Substitutions in an antibody Fv against nucleoside 2-deoxyribosyltransferase

The target was nucleoside 2-deoxyribosyltransferase: MKFYIAARFDKRDEVKELHKVLIETGHEIVGDWTGHQPIKPYDKNQDMAKEYSVDDINSAKDADVFIILSDEAGTGMYVELGAAIASNLLIGKPKIYAVGEHNSRSMFYFHPSVERFSSVEDVLSVI

The starting Fv, numbered sequentially along each chain, was: VH: QVQLQESGPGLVKPSETLSLTCTVSGFTPRYNLNHWVRQAPGKGLEWLGVILNTQALKYNTPFTSRLTISVDTSKNQFSLKLSSVTAADTAVYYCARLTVGEGTHWGQGTLVTVSS VL: EIVLTQSPDFQSVTPKEKVTITCRASQSVSKFLHWYQQKPDQSPKLLIKHATEHQSGIPSRFSGSGSGTDFTLTINSLEAEDAATYYCQQKYNFQYTFGQGTKLEIK

Backbone model:
């Protein structure tokens, strides 16, 4: 299956480790953003911000499985969640999972297309 | 640099619970896969189950009713419990980290004999 | 569940000969098929990962090939120390399977 993992940029090392586990077990990662350069402030890195946002949105909507690592902060991952929800409504994929203790901070975590779990491990145990 | 070591009783009576512990030393990534594998004398390798971090993800189908794999994070240990054992459960038990991209790591194995 | 079937179950071989061991998966595992060597009274040792890639420190006489459902481990010019049991393994979606094993003995 094709996976996209949405998270804050400062969690990129954790996400790299999760990517390794998924690849080890025969899955594929779409849109590996963990290799992106830090580009804040965005107004001073506009060409990279344009490129990265296009890639991340396309990957989020084209995945088989979308997992968002909930956080008390962060904004970009919610845009990716919106793209995944819209794609699920239109074509029936990706399957969408919101994980972690902050997965009640947005009404969009309660959208009918989104399943909420305590951890990534819980998601992987049912798929 | 990662090391795994099995510990537990070498002899278990029929119908009782086989209980083993694996102690992990060395660096552990945020996401890691730990396994139990066994080998009956003269037989092949038999995978039992896998844990991702602190949660069992999968058990081998024949064992789902008898097998529990759990973690003690305070001791950097994970454990195997196999209930209602018979002589057919006599085997060398390995704990392992089977991540091939980083090379696999195996414990030395511990023989558990099920006998009256 | 994906079943791995190895062939042969056992083979008696002469040093310096070429040895071929096969593994067939009941459904495609793509390239995610791995080979292990186990000598008596030892833990298994990874030889080949992802069907064709050498694990660090493995002699060049070992090679792997195949993808999908049909895989081969080849030992080019067998040495006496290669007497062991060989296992293929897959791990698609966290469901791990070993083949039944192939025992090689030296004549």
């Amino acid at each position: 299956m094709k996976f996209y993992i949405a998270a804050r940029f400062d969690k990129r090392d954790e996400v790299k480790e999760l990517h390794k586990v998924l690849i080890e077990t025969g899955h594929e990662i779409v849109g590996d953003w963990t290799g992106h350069q830090p580009i804040k402030p965005y107004d001073k890195n506009q060409d990279m911000a344009k490129e990265y946002s296009v890639d991340d949105i396309n990957s989020a909507k084209d995945a088989d499985v979308f997992i968002i690592l909930s956080d008390e902060a962060g904004t970009g991952m919610y845009v990716e969640l919106g793209a995944a929800i819209a794609s699920n409504l239109l074509i029936g994929k990706p399957k969408i999972y919101a994980v972690g203790e902050h997965n009640s901070r947005s009404m969009f975590y309660f959208h009918p297309s989104v399943e909420r779990f305590s951890s990534v491990e819980d998601v992987l145990s049912v798929i | 640099q990662v090391q795994l070591q099995e510990s537990g009783p070498g002899l278990v009576k029929p119908s009782e619970t086989l209980s083993l512990t694996c102690t992990v030393s060395g660096f552990t990534p945020r996401y890691n896969l730990n396994h139990w594998v066994r080998q009956a004398p003269g037989k092949g390798l038999e995978w039992l189950g896998v844990i991702l971090n602190t949660q069992a993800l999968k058990y081998n189908t024949p064992f789902t009713s008898r097998l529990t794999i759990s973690v003690d994070t305070s001791k950097n240990q994970f454990s195997l419990k196999l209930s209602s054992v018979t002589a057919a459960d006599t085997a060398v038990y390995y704990c392992a980290r089977l991540t091939v991209g980083e090379g696999t790591h195996w414990g030395q194995g511990t023989l558990v004999t099920v006998s009256s | 569940e994906i079943v791995l079937t190895q062939s042969p179950d056992f083979q008696s071989v002469t040093p310096k000969e070429k040895v071929t061991i096969t593994c067939r998966a009941s459904q495609s595992v793509s390239k995610f098929l791995h080979w292990y060597q186990q000598k008596p009274d030892q833990s298994p040792k990874l030889l080949i990962k992802h069907a064709t890639e050498h694990q660090s420190g493995i002699p060049s006489r070992f090679s792997g090939s195949g993808s999908g459902t049909d895989f081969t481990l080849t030992i080019n010019s067998l040495e006496a120390e290669d007497a062991a049991t060989y296992y293929c393994q897959q791990k698609y979606n966290f469901q791990y399977t070993f083949g039944q094993g192939t025992k090689l003995e030296i004549k």

All structures and changes in binding came from computation, not from experiment.

The first design made the substitution VH G101D in CDR-H3, where the glycine backbone had hydrogen-bonded to target E24. It ranked higher than the starting Fv and became the template, the design on which further substitutions were made. The hydrogen bond was gone, and the aspartate lay near the like charge of E24. Elsewhere, VH Q55 exchanged a hydrogen bond to target D122 for packing against target S125. These contacts did not explain the gain, since neighboring carboxylates normally repel.

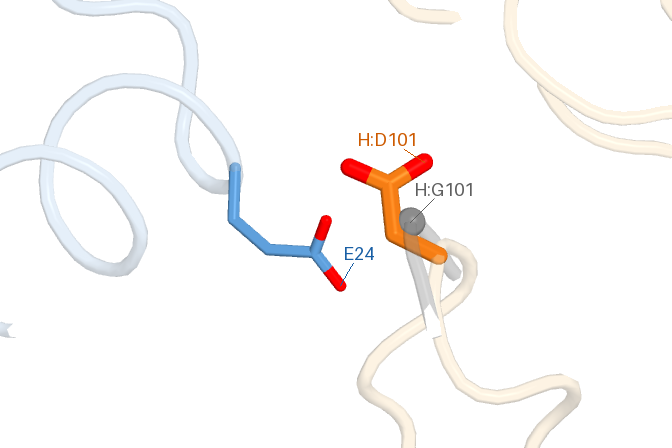
VH G101D near target E24, with the old residue in gray, the new one in orange and the target in blue. These views use one predicted model apiece and draw its polar contacts as dashes; the description keeps to bonds found in a majority of the models.

The second design combined VH L57T, VH D101Y and VL F94Q. In the template, VH L57 of CDR-H2 rested on target L124 and S125, VH D101 lay near target E24, and VL F94 of CDR-L3 covered target V21, T25 and L124. This was a far poorer predicted binder, and the template was kept. The Fv could not be placed reliably on the target. Making two hydrophobic neighbors of target L124 polar may have been costly, but the three effects could not be separated.

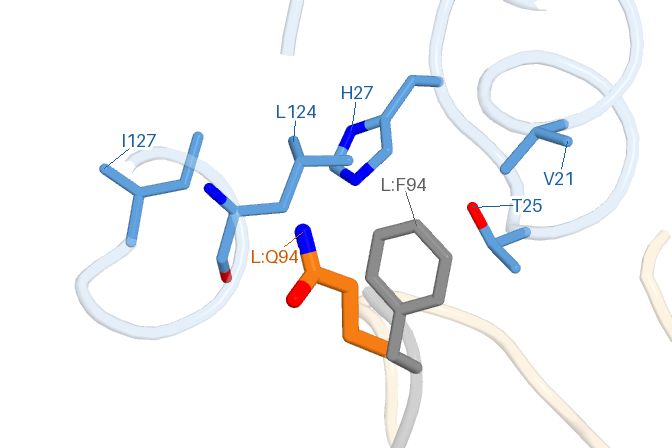
VL F94Q superimposed on the template complex, with target V21, T25, H27, L124 and I127.

The third design carried VH L52K, VH L57F and VL Y92T. In CDR-H2, VH L52 had packed against target E121, and VH L57 against target L124 and S125. In CDR-L3, VL Y92 had lain against target G26 and H27 and hydrogen-bonded to the backbone of target M1. The combination ranked far lower than the template. The Fv adopted a different binding mode, in which VH K52 formed a salt bridge with target E115, hydrogen-bonded to the backbone of target R116 and packed against target F117. VH F57 only grazed target V126, as VL T92 did target L124. The new contacts apparently did not compensate for the arrangement that was lost.

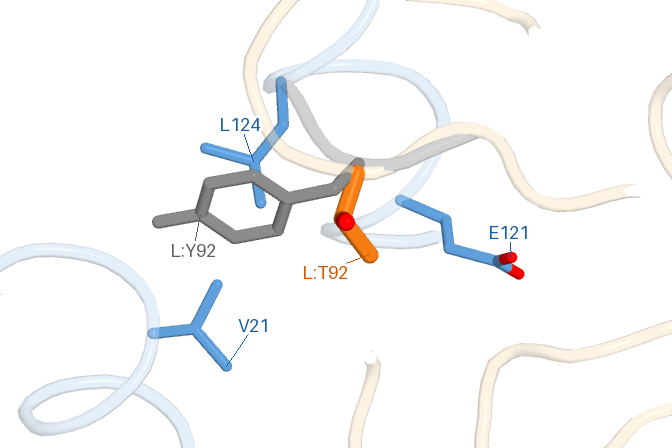
VL Y92T with target V21, E121 and L124, the template Fv superimposed on the new binding mode.

The fourth design changed only the leucine that lay against target L124 and S125, through VH L57P. It ranked far below the template and gave no dependable model of the complex. Proline lacks the reach of leucine and also restricts the backbone, so either lost packing or a distorted CDR-H2 could have been responsible.

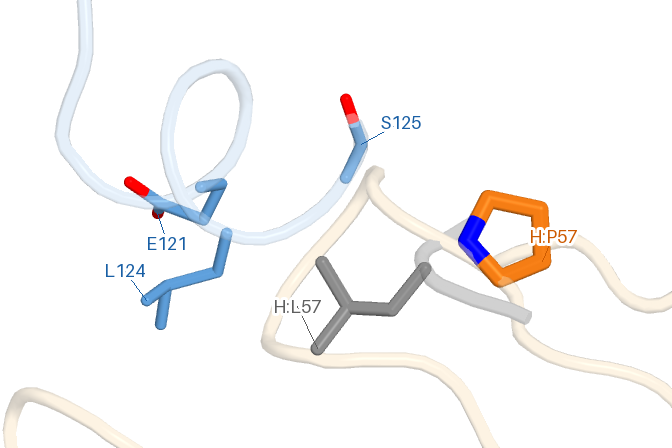
VH L57P with target E121, L124 and S125.

In the fifth design, VH L57Q replaced the same leucine beside target L124 and S125. The result was a much poorer predicted binder, with no well-defined position on the target. Glutamine imposes none of the backbone restrictions of proline, so the simplest explanation covering both was the loss of a well-fitted nonpolar side chain against target L124.

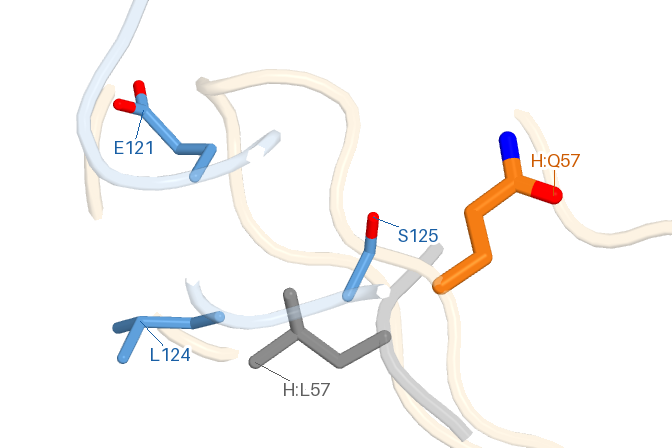
VH L57Q superimposed on the template complex, with target E121, L124 and S125.

The sixth design altered both CDR3 loops with VH T99G, VL K91N and VL F94G. VH T99 and VL K91 had both packed against target E24, the lysine also forming a salt bridge with it, while VL F94 had covered target V21, T25 and L124. This design was a better predicted binder and became the template, with VH D101 retained. The backbone of VH G99 now hydrogen-bonded to target E24, VL N91 bonded to the backbone of that glutamate, and VL G94 made a backbone-to-backbone hydrogen bond with target T25.

Contacts shifted in other loops as well. VH L33 gained packing against target E24 and T25, VH Y31 lost its contacts with target E14 and met target V21, and VH N53 stopped packing against target E121. Smaller side chains probably let the loops settle closer around E24 and T25, offsetting the loss of a salt bridge and an aromatic contact. No single substitution could be given the credit.

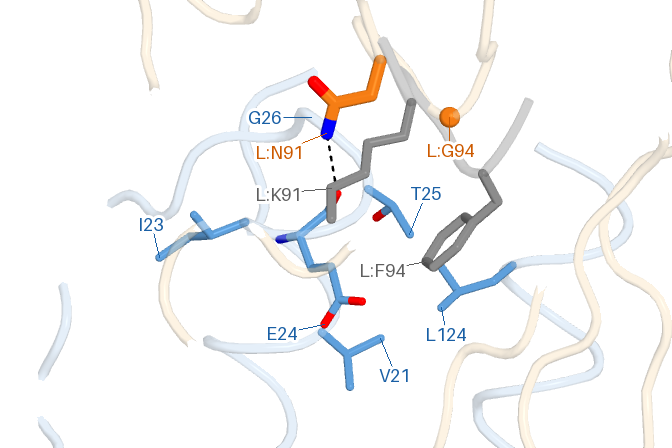
VL K91N and VL F94G with target V21, I23, E24, T25, G26 and L124.

The seventh design introduced VL F32D, VL Y92F and VL Y96H. VL F32 of CDR-L1 had rested on target G26, VL Y92 now only brushed target T25 and G26, and VL Y96 of CDR-L3 had hydrogen-bonded to the backbone of target E24. Against the new template it ranked far lower, and no reliable complex emerged. Aspartate put a charge where a ring had covered a glycine, and histidine may have been too short to preserve the hydrogen bond, although neither was tested alone.

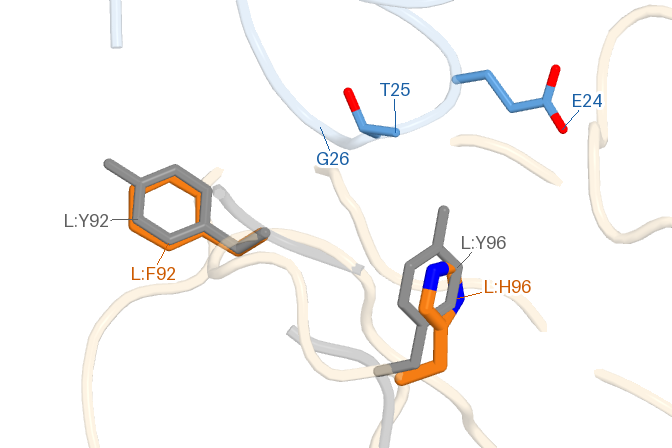
VL Y96H and VL Y92F superimposed on the template complex, with target E24, T25 and G26.

The eighth design comprised VH L33F, VH Q55G and VL Q55E. VH L33 of CDR-H1 had fitted against target V21, E24 and T25, and VH Q55 of CDR-H2 against target E121 and S125. VL Q55, in CDR-L2, had no consistent contact with the target. The design was a far poorer predicted binder, and its placement remained uncertain. A rigid phenyl ring may have crowded the space that leucine filled, though the other two substitutions could also have contributed.

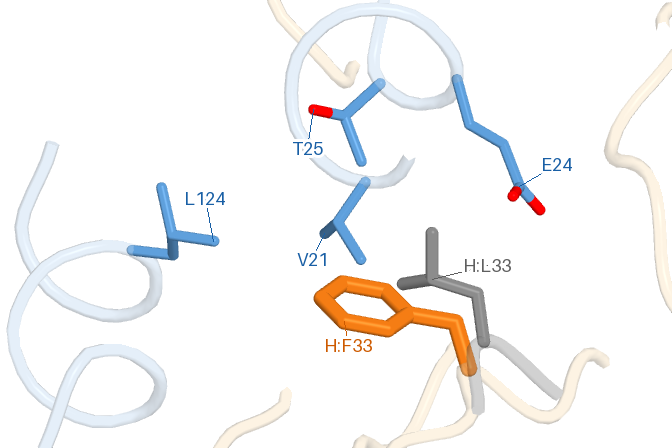
VH L33F superimposed on the template complex, with target V21, E24, T25 and L124.

The ninth design applied VH L57Q to the current template, in which the leucine still touched target L124 and S125. It ranked far lower, again without a trustworthy model of the complex. The hydrogen bonds gained in the CDR3 loops had apparently not made this nonpolar contact dispensable.

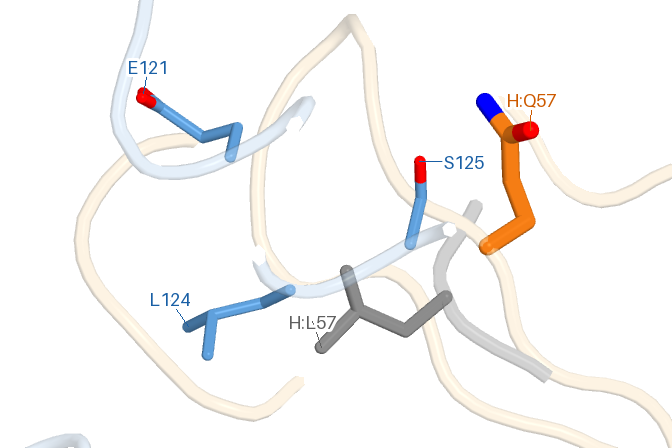
VH L57Q superimposed on the complex of the sixth design, with target E121, L124 and S125.

The tenth design made the substitution VH R30L in CDR-H1. The arginine had packed against target E14 and E17 and formed salt bridges with both. Leucine gave a poorer predicted binder than the template. It preserved the packing but could not pair with the charges, and VH Y31 regained its hydrogen bond to target E14. The loss of a positive charge beside this acidic stretch of helix was the likely cost.

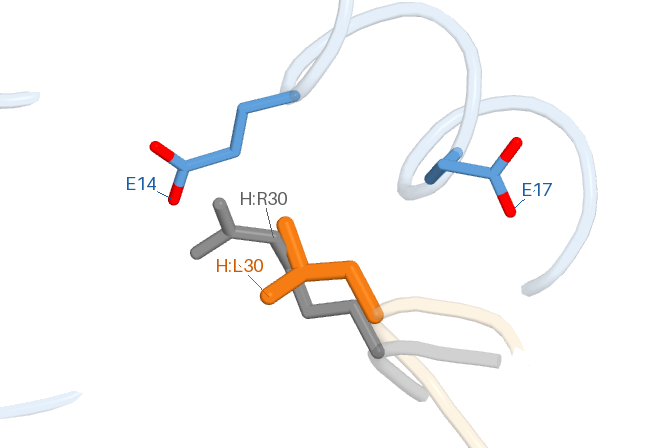
VH R30L with target E14 and E17.

The eleventh design joined VH R30K, VH L57A and VH L98W. The arginine had paired with target E14 and E17, VH L57 had lain against target L124 and S125, and VH L98 of CDR-H3 had made only glancing contact with target E24. Together the substitutions ranked far lower, and the Fv found no settled orientation. Lysine preserved the charge, so suspicion fell more on shortening the sensitive VH L57 or adding a bulky tryptophan near E24, but the cause was not isolated.

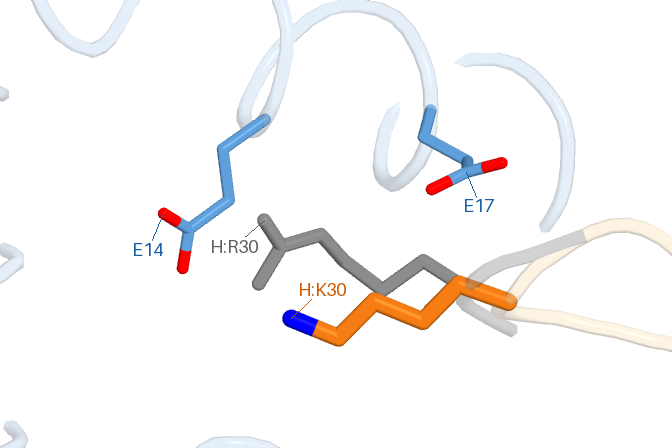
VH R30K with target E14 and E17.

In the twelfth design, VH R30H replaced the arginine that bridged target E14 and E17. It ranked lower than the template. Histidine packed against both glutamates, and its backbone hydrogen-bonded to E17. In addition, VH Y31 bonded to target E14, VH N53 packed against target E121, and VH E102 formed a salt bridge with target K20. Histidine is mostly uncharged at neutral pH, so, as with leucine, the added contacts seemed not to make up for the charge or reach of arginine.

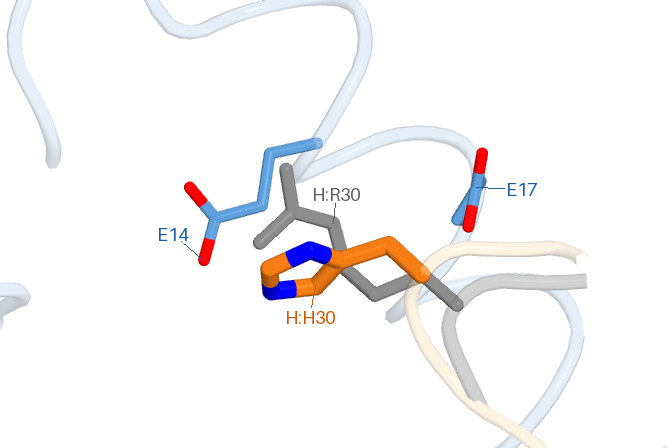
VH R30H with target E14 and E17.

The thirteenth design carried VH Q55V, at the CDR-H2 glutamine that touched target E121 and S125. A better predicted binder resulted, and it became the template. Valine kept the packing against E121 but not against S125. A compact, less flexible side chain may have cost less to fix in place, although the contacts alone did not account for the improvement.

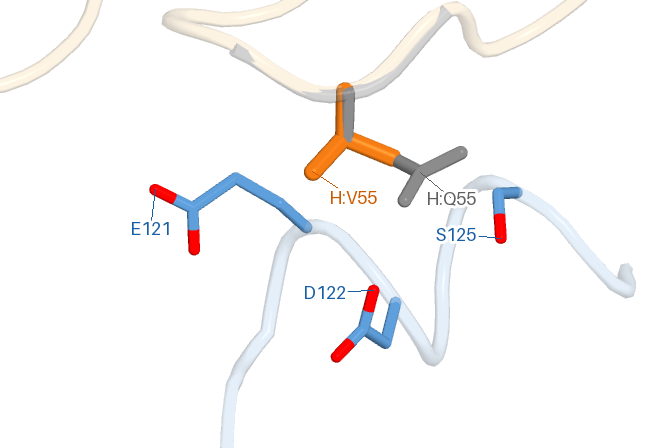
VH Q55V with target E121, D122 and S125.

The fourteenth design changed CDR-H1 with VH T28S, VH R30K and VH L33Y. VH T28 had made no lasting contact, VH R30 had packed against target E14 and E17, and VH L33 had fitted against target V21, E24 and T25. This design ranked far lower than the template and could not be modelled convincingly on the target. Crowding by an aromatic ring at VH 33 was again plausible. However, VH R30K had also appeared in another much poorer design, and neither change was tested alone.

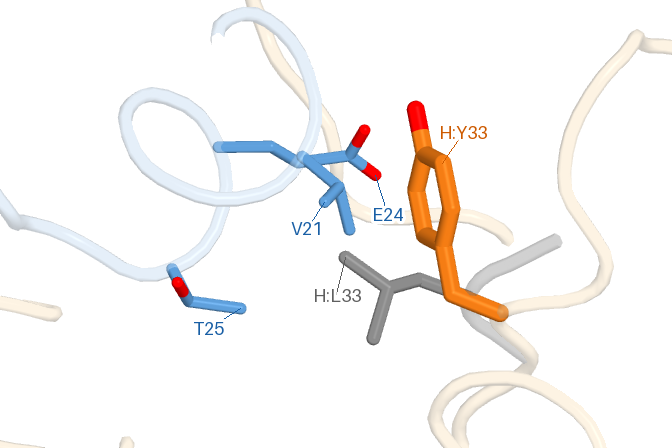
VH L33Y superimposed on the template complex, with target V21, E24 and T25.

The best design overall was the thirteenth, which carried VH Q55V, T99G and G101D together with VL K91N and F94G. It was a far better predicted binder than the starting Fv, and its interface was modelled with confidence.

Its sequence was: VH: QVQLQESGPGLVKPSETLSLTCTVSGFTPRYNLNHWVRQAPGKGLEWLGVILNTVALKYNTPFTSRLTISVDTSKNQFSLKLSSVTAADTAVYYCARLGVDEGTHWGQGTLVTVSS VL: EIVLTQSPDFQSVTPKEKVTITCRASQSVSKFLHWYQQKPDQSPKLLIKHATEHQSGIPSRFSGSGSGTDFTLTINSLEAEDAATYYCQQNYNGQYTFGQGTKLEIK

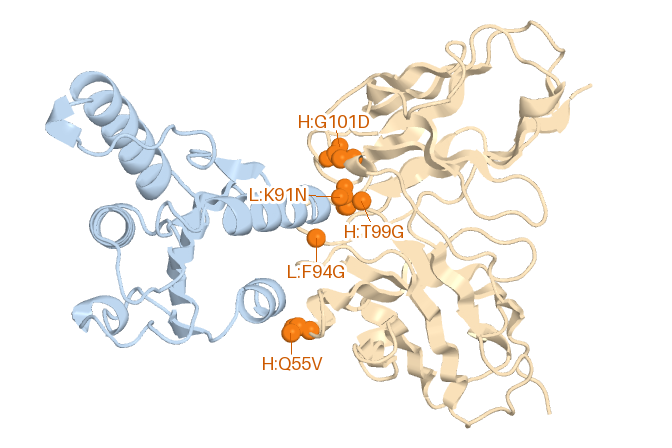
The final complex, with the target in pale blue, the Fv in pale orange and the side chains that differ from the start as orange spheres.

The predictions favored a binder that met target E24 to H27 with hydrogen bonds, many of them to the backbone. Glycines at VH 99 and VL 94 and asparagine at VL 91 suited this segment as a set, supported by hydrogen bonds from VL N93 and VL Y96 and by the ring of VL F32. On the target helices, the preferred packing came from VH Y31, L33 and L52 around target V21 and, most clearly, from leucine at VH 57 against target L124 and S125. Valine was preferred to glutamine at VH 55, beside the hydrogen bond from VH N53 to target E121. Arginine was preferred at VH 30 near target E14 and E17, although its salt bridges were not evident in the final model, and aspartate outranked glycine at VH 101 for no clear structural reason.

The predictions argued against proline or glutamine at VH 57 and against leucine or histidine at VH 30. Less certainly, because the evidence came from combined substitutions, they also disfavored aromatic rings at VH 33 and the replacement of VL F32 and VL Y96 with smaller, more polar residues.